# Fitting a minibinder to a putative bacterial aldolase

The surface covered by the binder consisted of a helix and loop near the target's amino terminus and a helical stretch near its carboxyl terminus, together offering nonpolar side chains, charged groups and exposed backbone. The target was a putative bacterial 4-hydroxy-4-methyl-2-oxoglutarate aldolase, and the binder had 66 residues in three helices.

Target sequence: MQEIIEGLKRFDTATVFNALVLKLGLPNEEYTDHTIRCLLPELGSAVGFAVTAQVTTNDADGSGLEWLDYYAYLESQPGPLLAVLQDVDSRPGRGASFGDGMARVHRRLGVAGVLVEGTVRDLAGIGQVGLPVWALGTVPGHGVFRVIGFGGPVRVGQLTIHPGDLLMADGDGCVRIPVEQAADVLRLAGEVRAKEQAIFDFYAAPDFSVARMRAQTR

Starting binder: MTNHQRFRRLVRELRRVKRQFSRARRGGRRARRLYRRIIRIQNQMLGHFHDLDLFDSILLFMDVFW

This is the structural model for those sequences.
């Protein structure tokens, strides 16, 4: 599995999605929608297994669990990890669900990236930790920030994520890869890239013209 | 029939169904049937992936991947 994960990092999510379409067919919407943005694109991509939590940021009447129990959950899971936090506050996104203090602990526990259905803060500090983050955006504050559940299904954009799902994220967002298909998806991603290169070479050839392309594709 | 001939038959059928789809009432039963037909044709085209020459690959990528 580690070799497959390293192999996937050599591609982008768009190429891997095309490989998923080759393997599984259309339709396929097993990816995050446009609301989930890559906030630190300079840090590159992340591939890993989902660990999940639900949090609240400002609700005054929410129940809570211990943050140390959530971190123990992360520590117990085989890596590499992508942490996925869903803000279930009564008004999601009004407070930050993730910040640089959390980034230090997550990084220490082997987390390779964080997806947030909600907002984050301290982007400069998170960037210094080297931890890529995908989220709806940023806000500067939060209220009584609490974890209220972990290890269950969560939603990020249009994508429902279960603990242990294999995820890949880059500047375009996040795609889910069925674990049992991951080796085939990696192989097919290489084949997609090879065919694309042949097409790009055709576009770059000195004798390229739209008329020639049209004649050959009619 | 060759694989190239089979693939190009799918491309021609896709073009025809896409023209019918563009003229169908938005959100109607006919539009939904034509949309499902488009998806079925695209899945059949994907089945040829490993047998396509350069120009057939361009058609597959333009219609399905790009």
């Amino acid at each position: 599995m580690q070799e497959i994960i390293e192999g996937l990092k050599r591609f982008d999510t768009a190429t891997v999605f095309n490989a998923l379409v080759l393997k599984l067919g259309l339709p396929n919407e097993e990816y995050t929608d446009h609301t989930i943005r890559c906030l630190l694109p300079e840090l590159g991509s992340a591939v890993g297994f989902a660990v999940t939590a639900q949090v609240t940021t400002n609700d005054a009447d929410g129940s809570g669990l211990e943050w140390l129990d959530y971190y123990a959950y992360l520590e117990s899971q085989p890596g590499p990890l992508l942490a996925v936090l869903q803000d279930v506050d009564s008004r999601p996104g009004r407070g930050a669900s993730f910040g640089d203090g959390m980034a230090r602990v997550h990084r220490r526990l082997g987390v390779a990236g964080v997806l947030v259905e909600g907002t984050v803060r301290d982007l400069a500090g998170i960037g210094q930790v080297g931890l890529p983050v995908w989220a709806l955006g940023t806000v500067p504050g939060h209220g009584v920030f609490r974890v209220i559940g972990f290890g269950g299904p969560v939603r990020v954009g249009q994508l429902t994520i279960h603990p242990g799902d294999l995820l890949m994220a880059d500047g375009d967002g996040c795609v889910r890869i069925p674990v049992e298909q991951a080796a085939d998806v990696l192989r097919l991603a290489g084949e997609v890239r090879a065919k694309e290169q042949a097409i790009f070479d055709f576009y770059a050839a000195p004798d390229f013209s739209v008329a020639r392309m049209r004649a050959q594709t009619r | 029939m060759t694989n190239h001939q089979r693939f190009r038959r799918l491309v021609r059928e896709l073009r025809r169904v896409k023209r019918q789809f563009s003229r169908a009432r938005r959100g109607g039963r006919r539009a939904r049937r034509l949309y499902r037909r488009i998806i079925r044709i695209q899945n059949q085209m994907l089945g040829h992936f490993h047998d396509l020459d350069l120009f057939d690959s361009i058609l597959l990528f333009m219609d399905v991947f790009w």

However plausible, all structures and binding effects here were computed, not measured. Each mutant was made from the best design so far and compared with it, and only improvements were carried forward. Throughout, changed residues belong to the binder and the partners they touch belong to the target.

## 1. Positions 49 and 58

The first mutant had tyrosine in place of Phe49 and leucine in place of Ile58. Phe49, in helix 2, lay against target Leu22, Glu191, Val192 and Lys195, while Ile58, in helix 3, met Ile199 and Phe202.

It was predicted to bind less avidly than the starting design. Tyr49 hydrogen-bonded to the target backbone but stopped packing on Val192, and Leu58 exchanged Phe202 for Tyr203 and Met213. The new bonds apparently did not repay the disturbed packing.

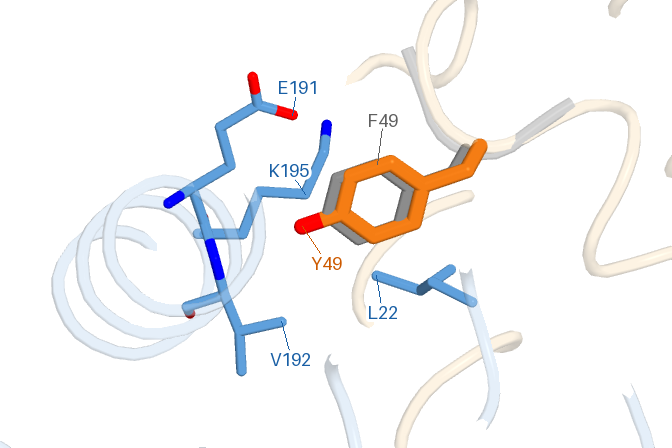
Tyrosine (orange) in place of Phe49 (gray), with target Leu22, Glu191, Val192 and Lys195 (blue). Dashes in these pictures mark polar contacts in a single prediction; the text follows the consensus of the predictions, so the two can differ.

## 2. Positions 37, 46 and 60

Glutamate stood in place of Arg37, isoleucine in place of Leu46 and phenylalanine in place of Leu60. Of the old residues, only Leu46 in helix 2 steadily touched the target, at Val21 and Leu22.

The model expected improved binding, and all three changes were kept. Ile46 retained both partners, Glu37 had none, and Phe60 reached from helix 3 to Leu22. Covering more of that nonpolar side chain plausibly helped, although no change was tested alone.

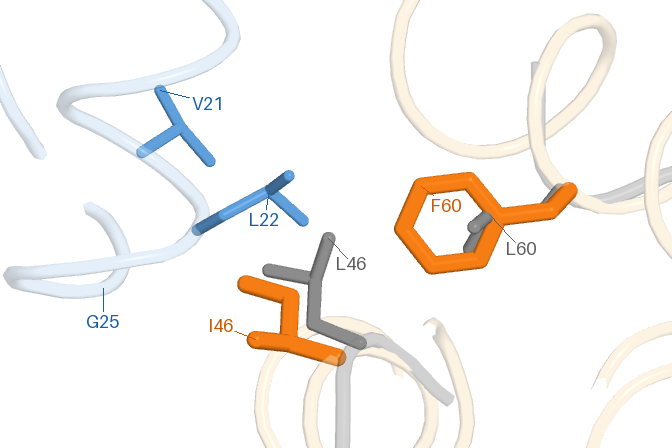
Isoleucine in place of Leu46 and phenylalanine in place of Leu60, with target Val21, Leu22 and Gly25.

## 3. Positions 28, 48 and 49

This mutant carried serine in place of Gly28, leucine in place of His48 and tryptophan in place of Phe49. The first two had no steady partner; Phe49 spanned target Leu22, Glu191, Val192 and Lys195.

The changes were expected to strengthen the complex and were carried forward. Ser28 and Leu48 stayed clear of the target, while Trp49 kept the packing and hydrogen-bonded to Glu191. An indole offers both a broad face and an NH donor, which may suit this mixed patch.

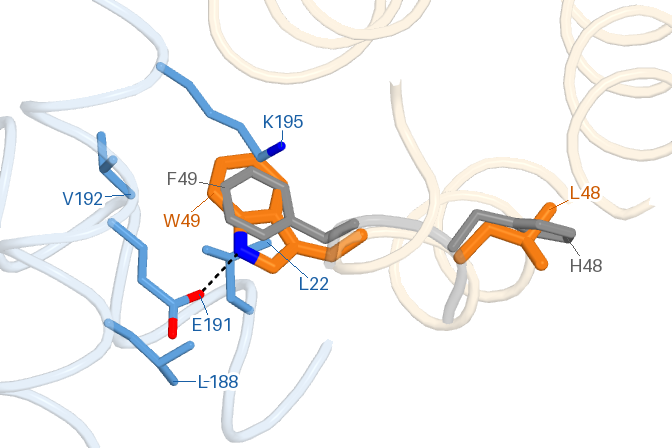
Tryptophan in place of Phe49 and leucine in place of His48, with target Leu22, Glu191, Val192 and Lys195.

## 4. Positions 54, 55 and 65

Helix 3 received valine in place of Leu54, tryptophan in place of Phe55 and lysine in place of Phe65. Leu54 had touched target Ala198 and Ile199; Phe55, Phe202, Gln216 and Thr217; and Phe65, Asn18, Val21, Leu22 and Val192.

The predicted result was a much weaker binder. Val54 kept its partners and Trp55 gained contacts, but Lys65 held nothing steadily. A charged, flexible chain probably suited that largely nonpolar patch poorly.

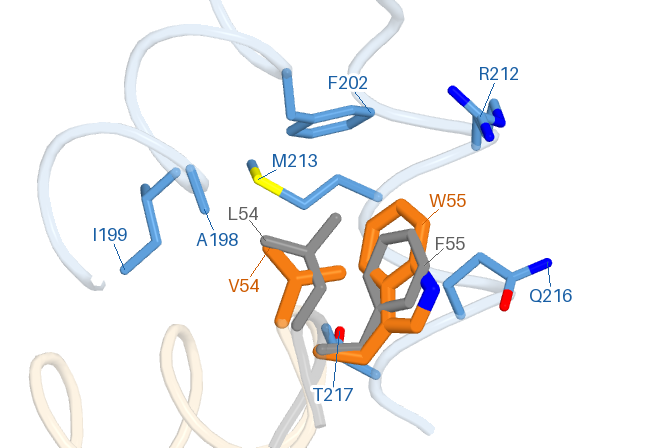
Tryptophan in place of Phe55 and valine in place of Leu54, with target Ala198, Ile199, Phe202, Gln216 and Thr217.

## 5. Positions 52, 55 and 65

Isoleucine was put in place of Leu52, methionine in place of Phe55 and isoleucine in place of Phe65. The loop residue Leu52 had hydrogen-bonded through its backbone to target Lys195, and the phenylalanines had packed as above.

Binding was predicted to be less avid. Met55 preserved its partners, but Ile52 only grazed Lys195 and Ile65 reached just Asn18. Either loss could have contributed.

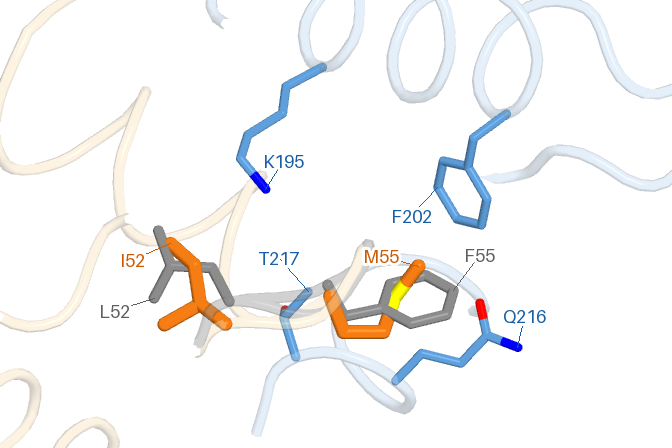
Methionine in place of Phe55 and isoleucine in place of Leu52, with target Lys195, Phe202, Gln216 and Thr217.

## 6. Positions 46, 49 and 60

Three starting residues returned: leucine in place of Ile46, phenylalanine in place of Trp49 and leucine in place of Phe60. All three outgoing residues touched target Leu22, and Trp49 also bonded to Glu191.

The model expected greatly diminished binding. Positions 46 and 49 kept their packing, but the Glu191 bond vanished and Leu60 fell short of the target. These interactions seemed to matter collectively.

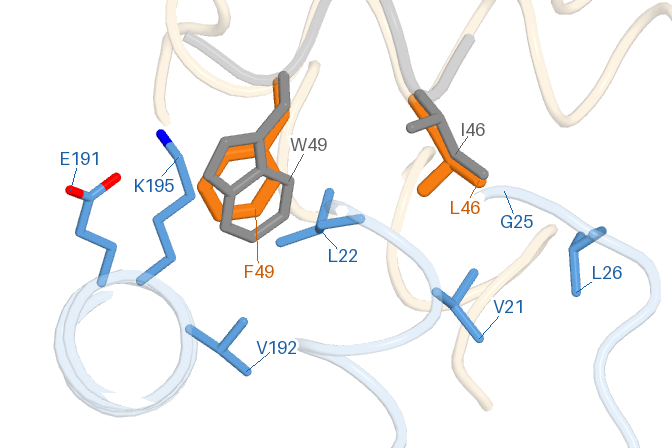
Phenylalanine in place of Trp49 and leucine in place of Ile46, with target Val21, Leu22, Leu26 and Glu191.

## 7. Positions 54, 59 and 65

The changes were phenylalanine in place of Leu54, tyrosine in place of Leu59 and isoleucine in place of Phe65. Leu54 had rested on target Ala198 and Ile199, Leu59 on Thr217, and Phe65 on the patch around Val21.

A much weaker complex was expected. Phe54 added Phe202 and Tyr59 bonded to the target backbone, but Ile65 again touched only Asn18, and binder Arg8 and Leu52 lost hydrogen bonds. The losses apparently outweighed the local gains.

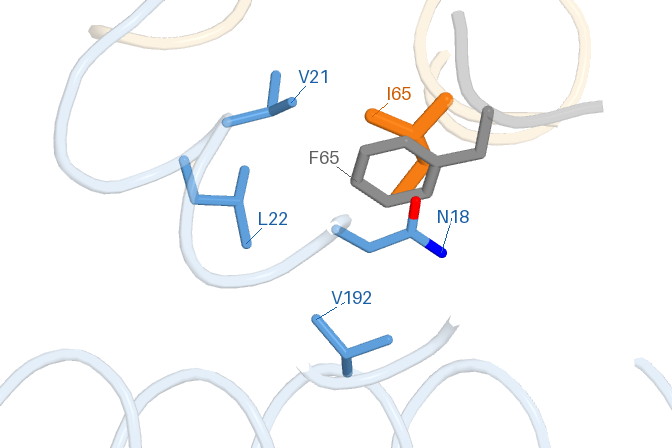
Isoleucine in place of Phe65, with target Asn18, Val21, Leu22 and Val192.

## 8. Positions 8, 52 and 65

This mutant had tyrosine in place of Arg8, methionine in place of Leu52 and arginine in place of Phe65. From helix 1, Arg8 had bonded to the backbone of target Gln216 and Arg218; Leu52 had held Lys195, and Phe65 its usual patch.

The changes left a weaker binder in the model. Met52 kept the backbone bond, but Tyr8 lost Gln216. Arg65, like lysine, found no steady partner, again suggesting a poor site for positive charge.

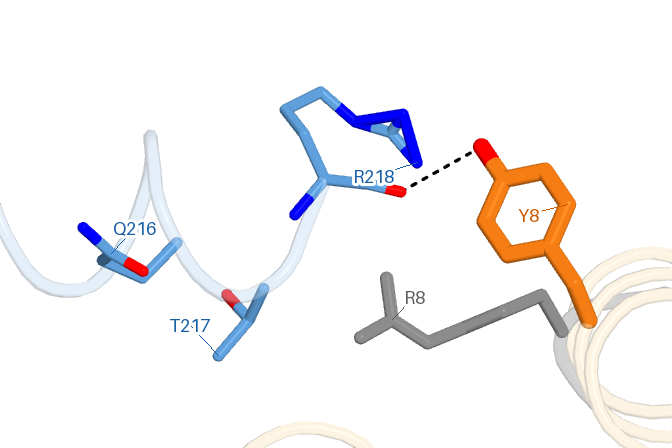
Tyrosine in place of Arg8, with target Gln216, Thr217 and Arg218.

## 9. Positions 49, 52 and 60

Tyrosine stood in place of Trp49, alanine in place of Leu52 and leucine in place of Phe60. The old residues had bonded to target Glu191, bonded to Lys195 and covered Leu22, respectively.

The mutant was predicted to bind far less avidly. Ala52 preserved the bond, which requires only backbone. Tyr49 again made backbone bonds while losing packing, and Leu60 released Leu22, so thinner nonpolar coverage was a likely cause.

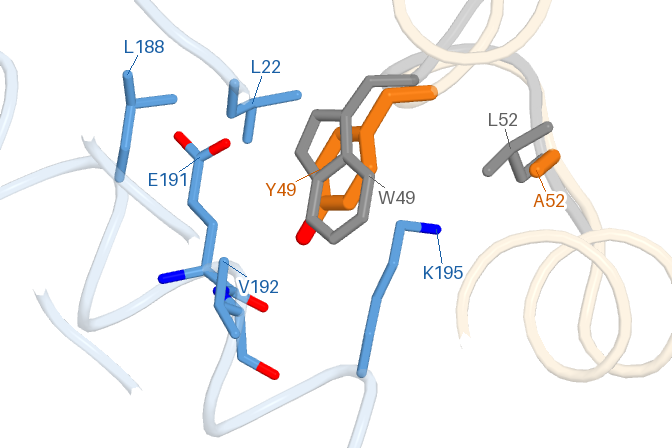
Tyrosine in place of Trp49 and alanine in place of Leu52, with target Leu22, Glu191, Val192 and Lys195.

## 10. Positions 54, 58 and 65

Helix 3 took isoleucine in place of Leu54, phenylalanine in place of Ile58 and threonine in place of Phe65. The first two had shared target Ile199, while Phe65 had bridged Leu22 and Val192.

The model expected sharply diminished binding. Ile54 kept its partners, Phe58 left Phe202 for Met213 and Thr217, and Thr65 merely brushed Asn18 and Val21. Threonine was probably too small and polar to substitute for the ring.

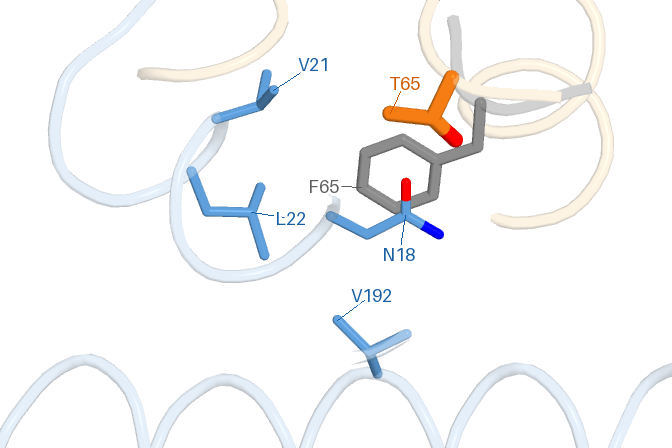
Threonine in place of Phe65, with target Asn18, Val21, Leu22 and Val192.

## 11. Positions 21 and 35

The binder received tyrosine in place of Phe21, in helix 1, and arginine in place of Tyr35, in helix 2. Neither old residue steadily touched the target.

The pair was expected to strengthen the complex, and this mutant became the best design so far. Neither new residue touched the target either, so the contacts did not explain the gain.

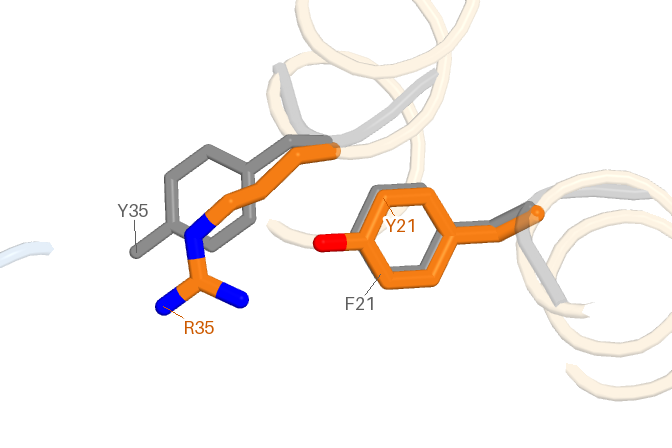
Arginine in place of Tyr35 and tyrosine in place of Phe21, with no target residue close enough to draw.

## 12. Positions 48, 49 and 65

Phenylalanine went in place of both Leu48 and Trp49, and leucine in place of Phe65. Leu48 had no partner, whereas Trp49 and Phe65 shared target Leu22 and Val192.

The model rated this an about equally good binder, and it was not adopted. Phe48 made no contact, Phe49 kept its packing but swapped the Glu191 bond for a backbone bond to Lys195, and Leu65 held Asn18 and Val21. Binder Trp66 gained Glu196 and Ile199, perhaps compensating. Neither the indole nor the ring at 65 appeared indispensable.

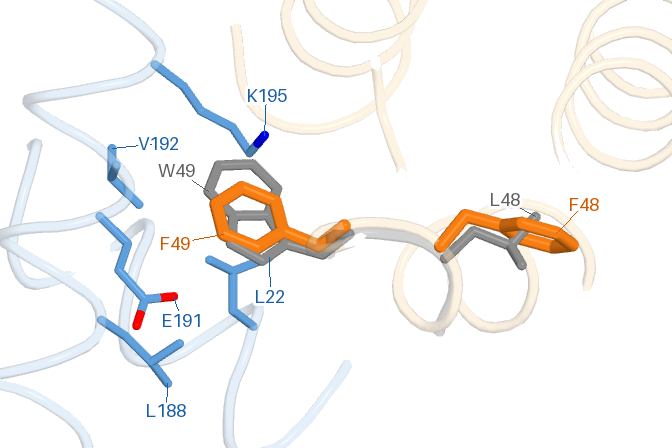
Phenylalanine in place of Trp49 and Leu48, with target Leu22, Glu191, Val192 and Lys195.

## 13. Positions 46 and 58

This mutant had tyrosine in place of Ile46, which touched target Val21, Leu22 and Leu26, and leucine in place of Ile58, which touched Ile199 and Phe202.

It was predicted to bind less avidly. Tyr46 added Gly25, but binder Phe60 lost Leu22, possibly through crowding. Leu58 again abandoned Phe202, as did binder Leu54.

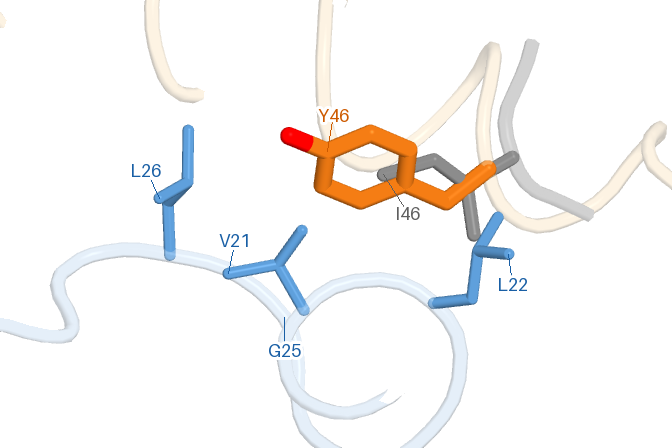
Tyrosine in place of Ile46, with target Val21, Leu22, Gly25 and Leu26.

## 14. Positions 54, 59 and 61

Alanine stood in place of Leu54, tyrosine in place of Leu59 and valine in place of Phe61. Leu54 had covered target Ala198, Ile199 and Phe202; Leu59, Thr217; and Phe61, Val192, Lys195, Glu196 and Ile199.

The model expected greatly diminished binding. Tyr59 added Arg218, but Ala54 lost all steady contact and Val61 kept only Glu196 and Ile199. Shortening two side chains probably left the target helix poorly covered.

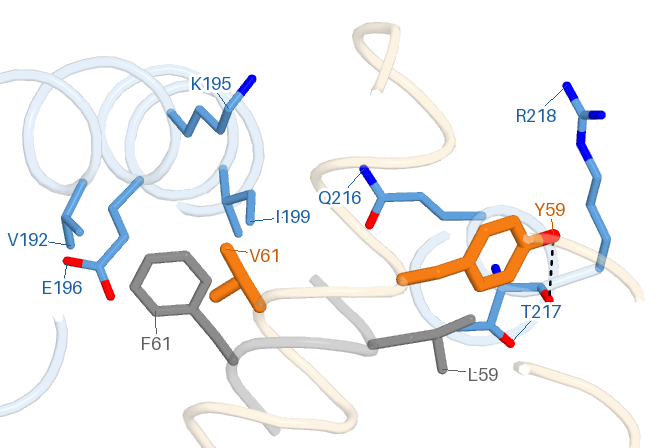
Valine in place of Phe61 and tyrosine in place of Leu59, with target Val192, Lys195, Ile199 and Thr217.

## 15. Positions 58, 61 and 65

Valine went in place of both Ile58 and Phe61, and tyrosine in place of Phe65. These residues had lined one face of helix 3, covering target Phe202, Ile199, Val192 and Leu22 between them.

The changes were expected to weaken the complex. Val58 traded Phe202 for Thr217, Val61 scarcely reached Ile199, and Tyr65 held only Val21. Smaller side chains and an added hydroxyl plausibly loosened this face.

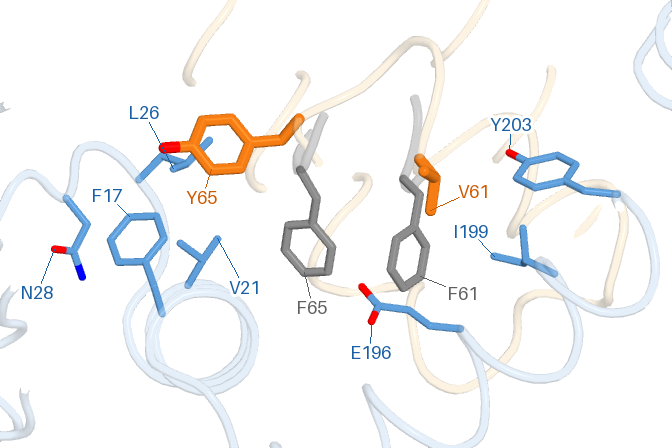
Tyrosine in place of Phe65 and valine in place of Phe61, with target Val21, Glu196 and Ile199.

## 16. Positions 8, 39 and 49

The changes were lysine in place of Arg8, threonine in place of Ile39 and histidine in place of Trp49. Arg8 had bonded to the target's terminal backbone, Ile39 had touched Leu26, and Trp49 had spanned the patch around Val192.

The predicted result was a much weaker binder. Lys8 still bonded to backbone and Thr39 still met Leu26, but His49 packed only on Leu22, with a backbone bond to Lys195. Its small, polar ring probably covered too little.

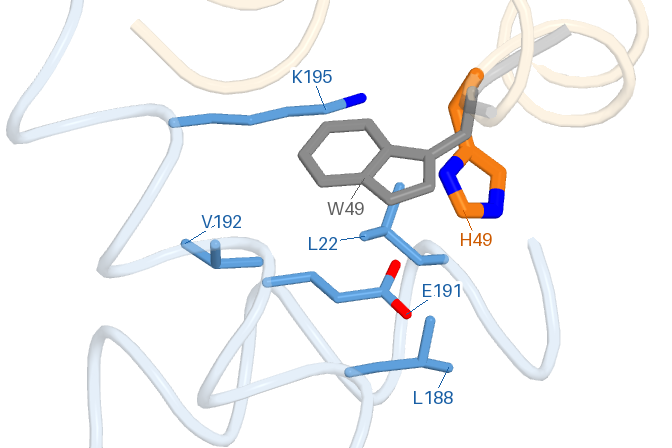
Histidine in place of Trp49, with target Leu22, Glu191, Val192 and Lys195.

## 17. Positions 49, 60 and 66

Phenylalanine stood in place of both Trp49 and the terminal Trp66, with leucine in place of Phe60. Trp49 had bonded to target Glu191, Trp66 had touched Phe200, and Phe60 had covered Leu22.

Binding was predicted to be less avid. Phe49 packed as in mutant 12, but Leu60 and Phe66 had no steady partners. Since phenylalanine at 49 had been tolerated there, these two losses were the likelier causes.

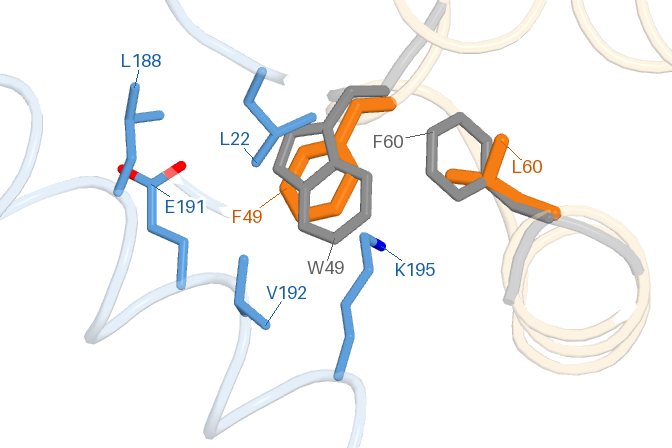
Phenylalanine in place of Trp49 and leucine in place of Phe60, with target Leu22, Glu191, Val192 and Lys195.

## 18. Positions 43 and 52

This mutant had aspartate in place of Asn43 and methionine in place of Leu52. From helix 2, Asn43 had packed on target Leu26 and bonded to its backbone; Leu52 had bonded to Lys195.

The model expected diminished binding. Met52 kept its bond, but Asp43 lost contact and binder Ile46 also released Leu26. Aspartate lacks the amide NH₂ with which asparagine probably donated that hydrogen bond.

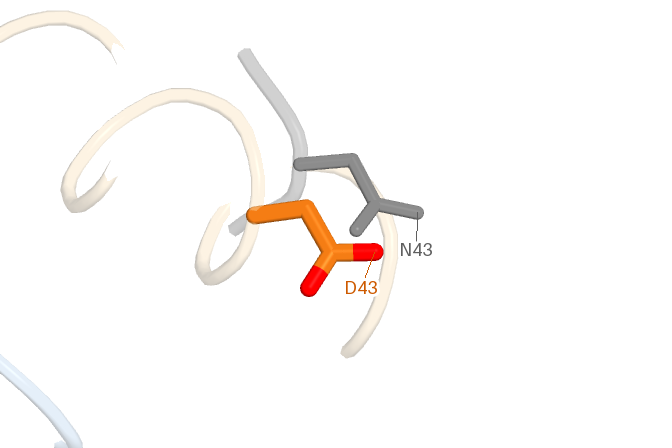
Aspartate in place of Asn43, with the old binder laid onto the new pose and no target residue close enough to draw.

## What the target wants from a binder

The best design overall was mutant 11, which retained the changes from mutants 2 and 3. It had a confidently modelled interface and was predicted to bind far better than the starting design.

Final binder: MTNHQRFRRLVRELRRVKRQYSRARRGSRRARRLRREIIRIQNQMIGLWHDLDLFDSILFFMDVFW

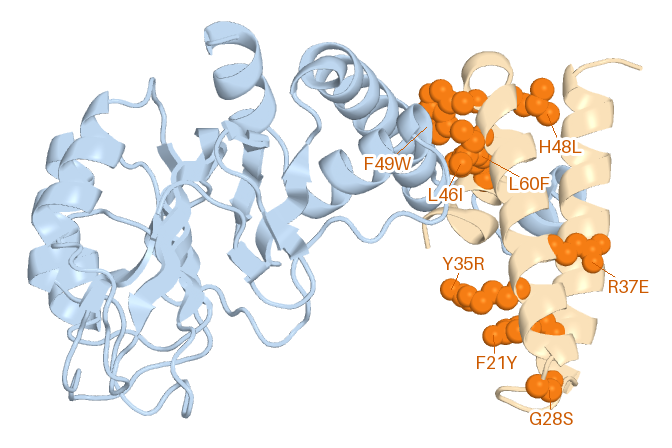
The final complex, with the target pale blue, the binder pale orange and side chains that differ from the start as orange spheres.

The predictions favored broad nonpolar coverage of target Val21, Leu22 and Val192, supplied by binder Ile46, Phe60, Phe65 and tryptophan or phenylalanine at 49. Leucine at 65 was tolerated in one combination. Along the target helix bearing Ile199 and Phe202, they favored full-sized hydrophobic side chains in binder Leu54, Phe55, Ile58 and Phe61, with Trp66 reaching target Phe200. At the edges, the favored design used binder Arg8 and Asn43 as donors to target backbone, His50 to bond with Glu191, and the backbone of residue 52 to hold Lys195.

Because changes always came in groups, these preferences remained inferences. The predictions argued against charged or polar residues at 65, tyrosine or histidine at 49, shorter side chains at 54, 60 and 61, aspartate at 43, and new hydrogen bonds gained at the expense of nonpolar packing.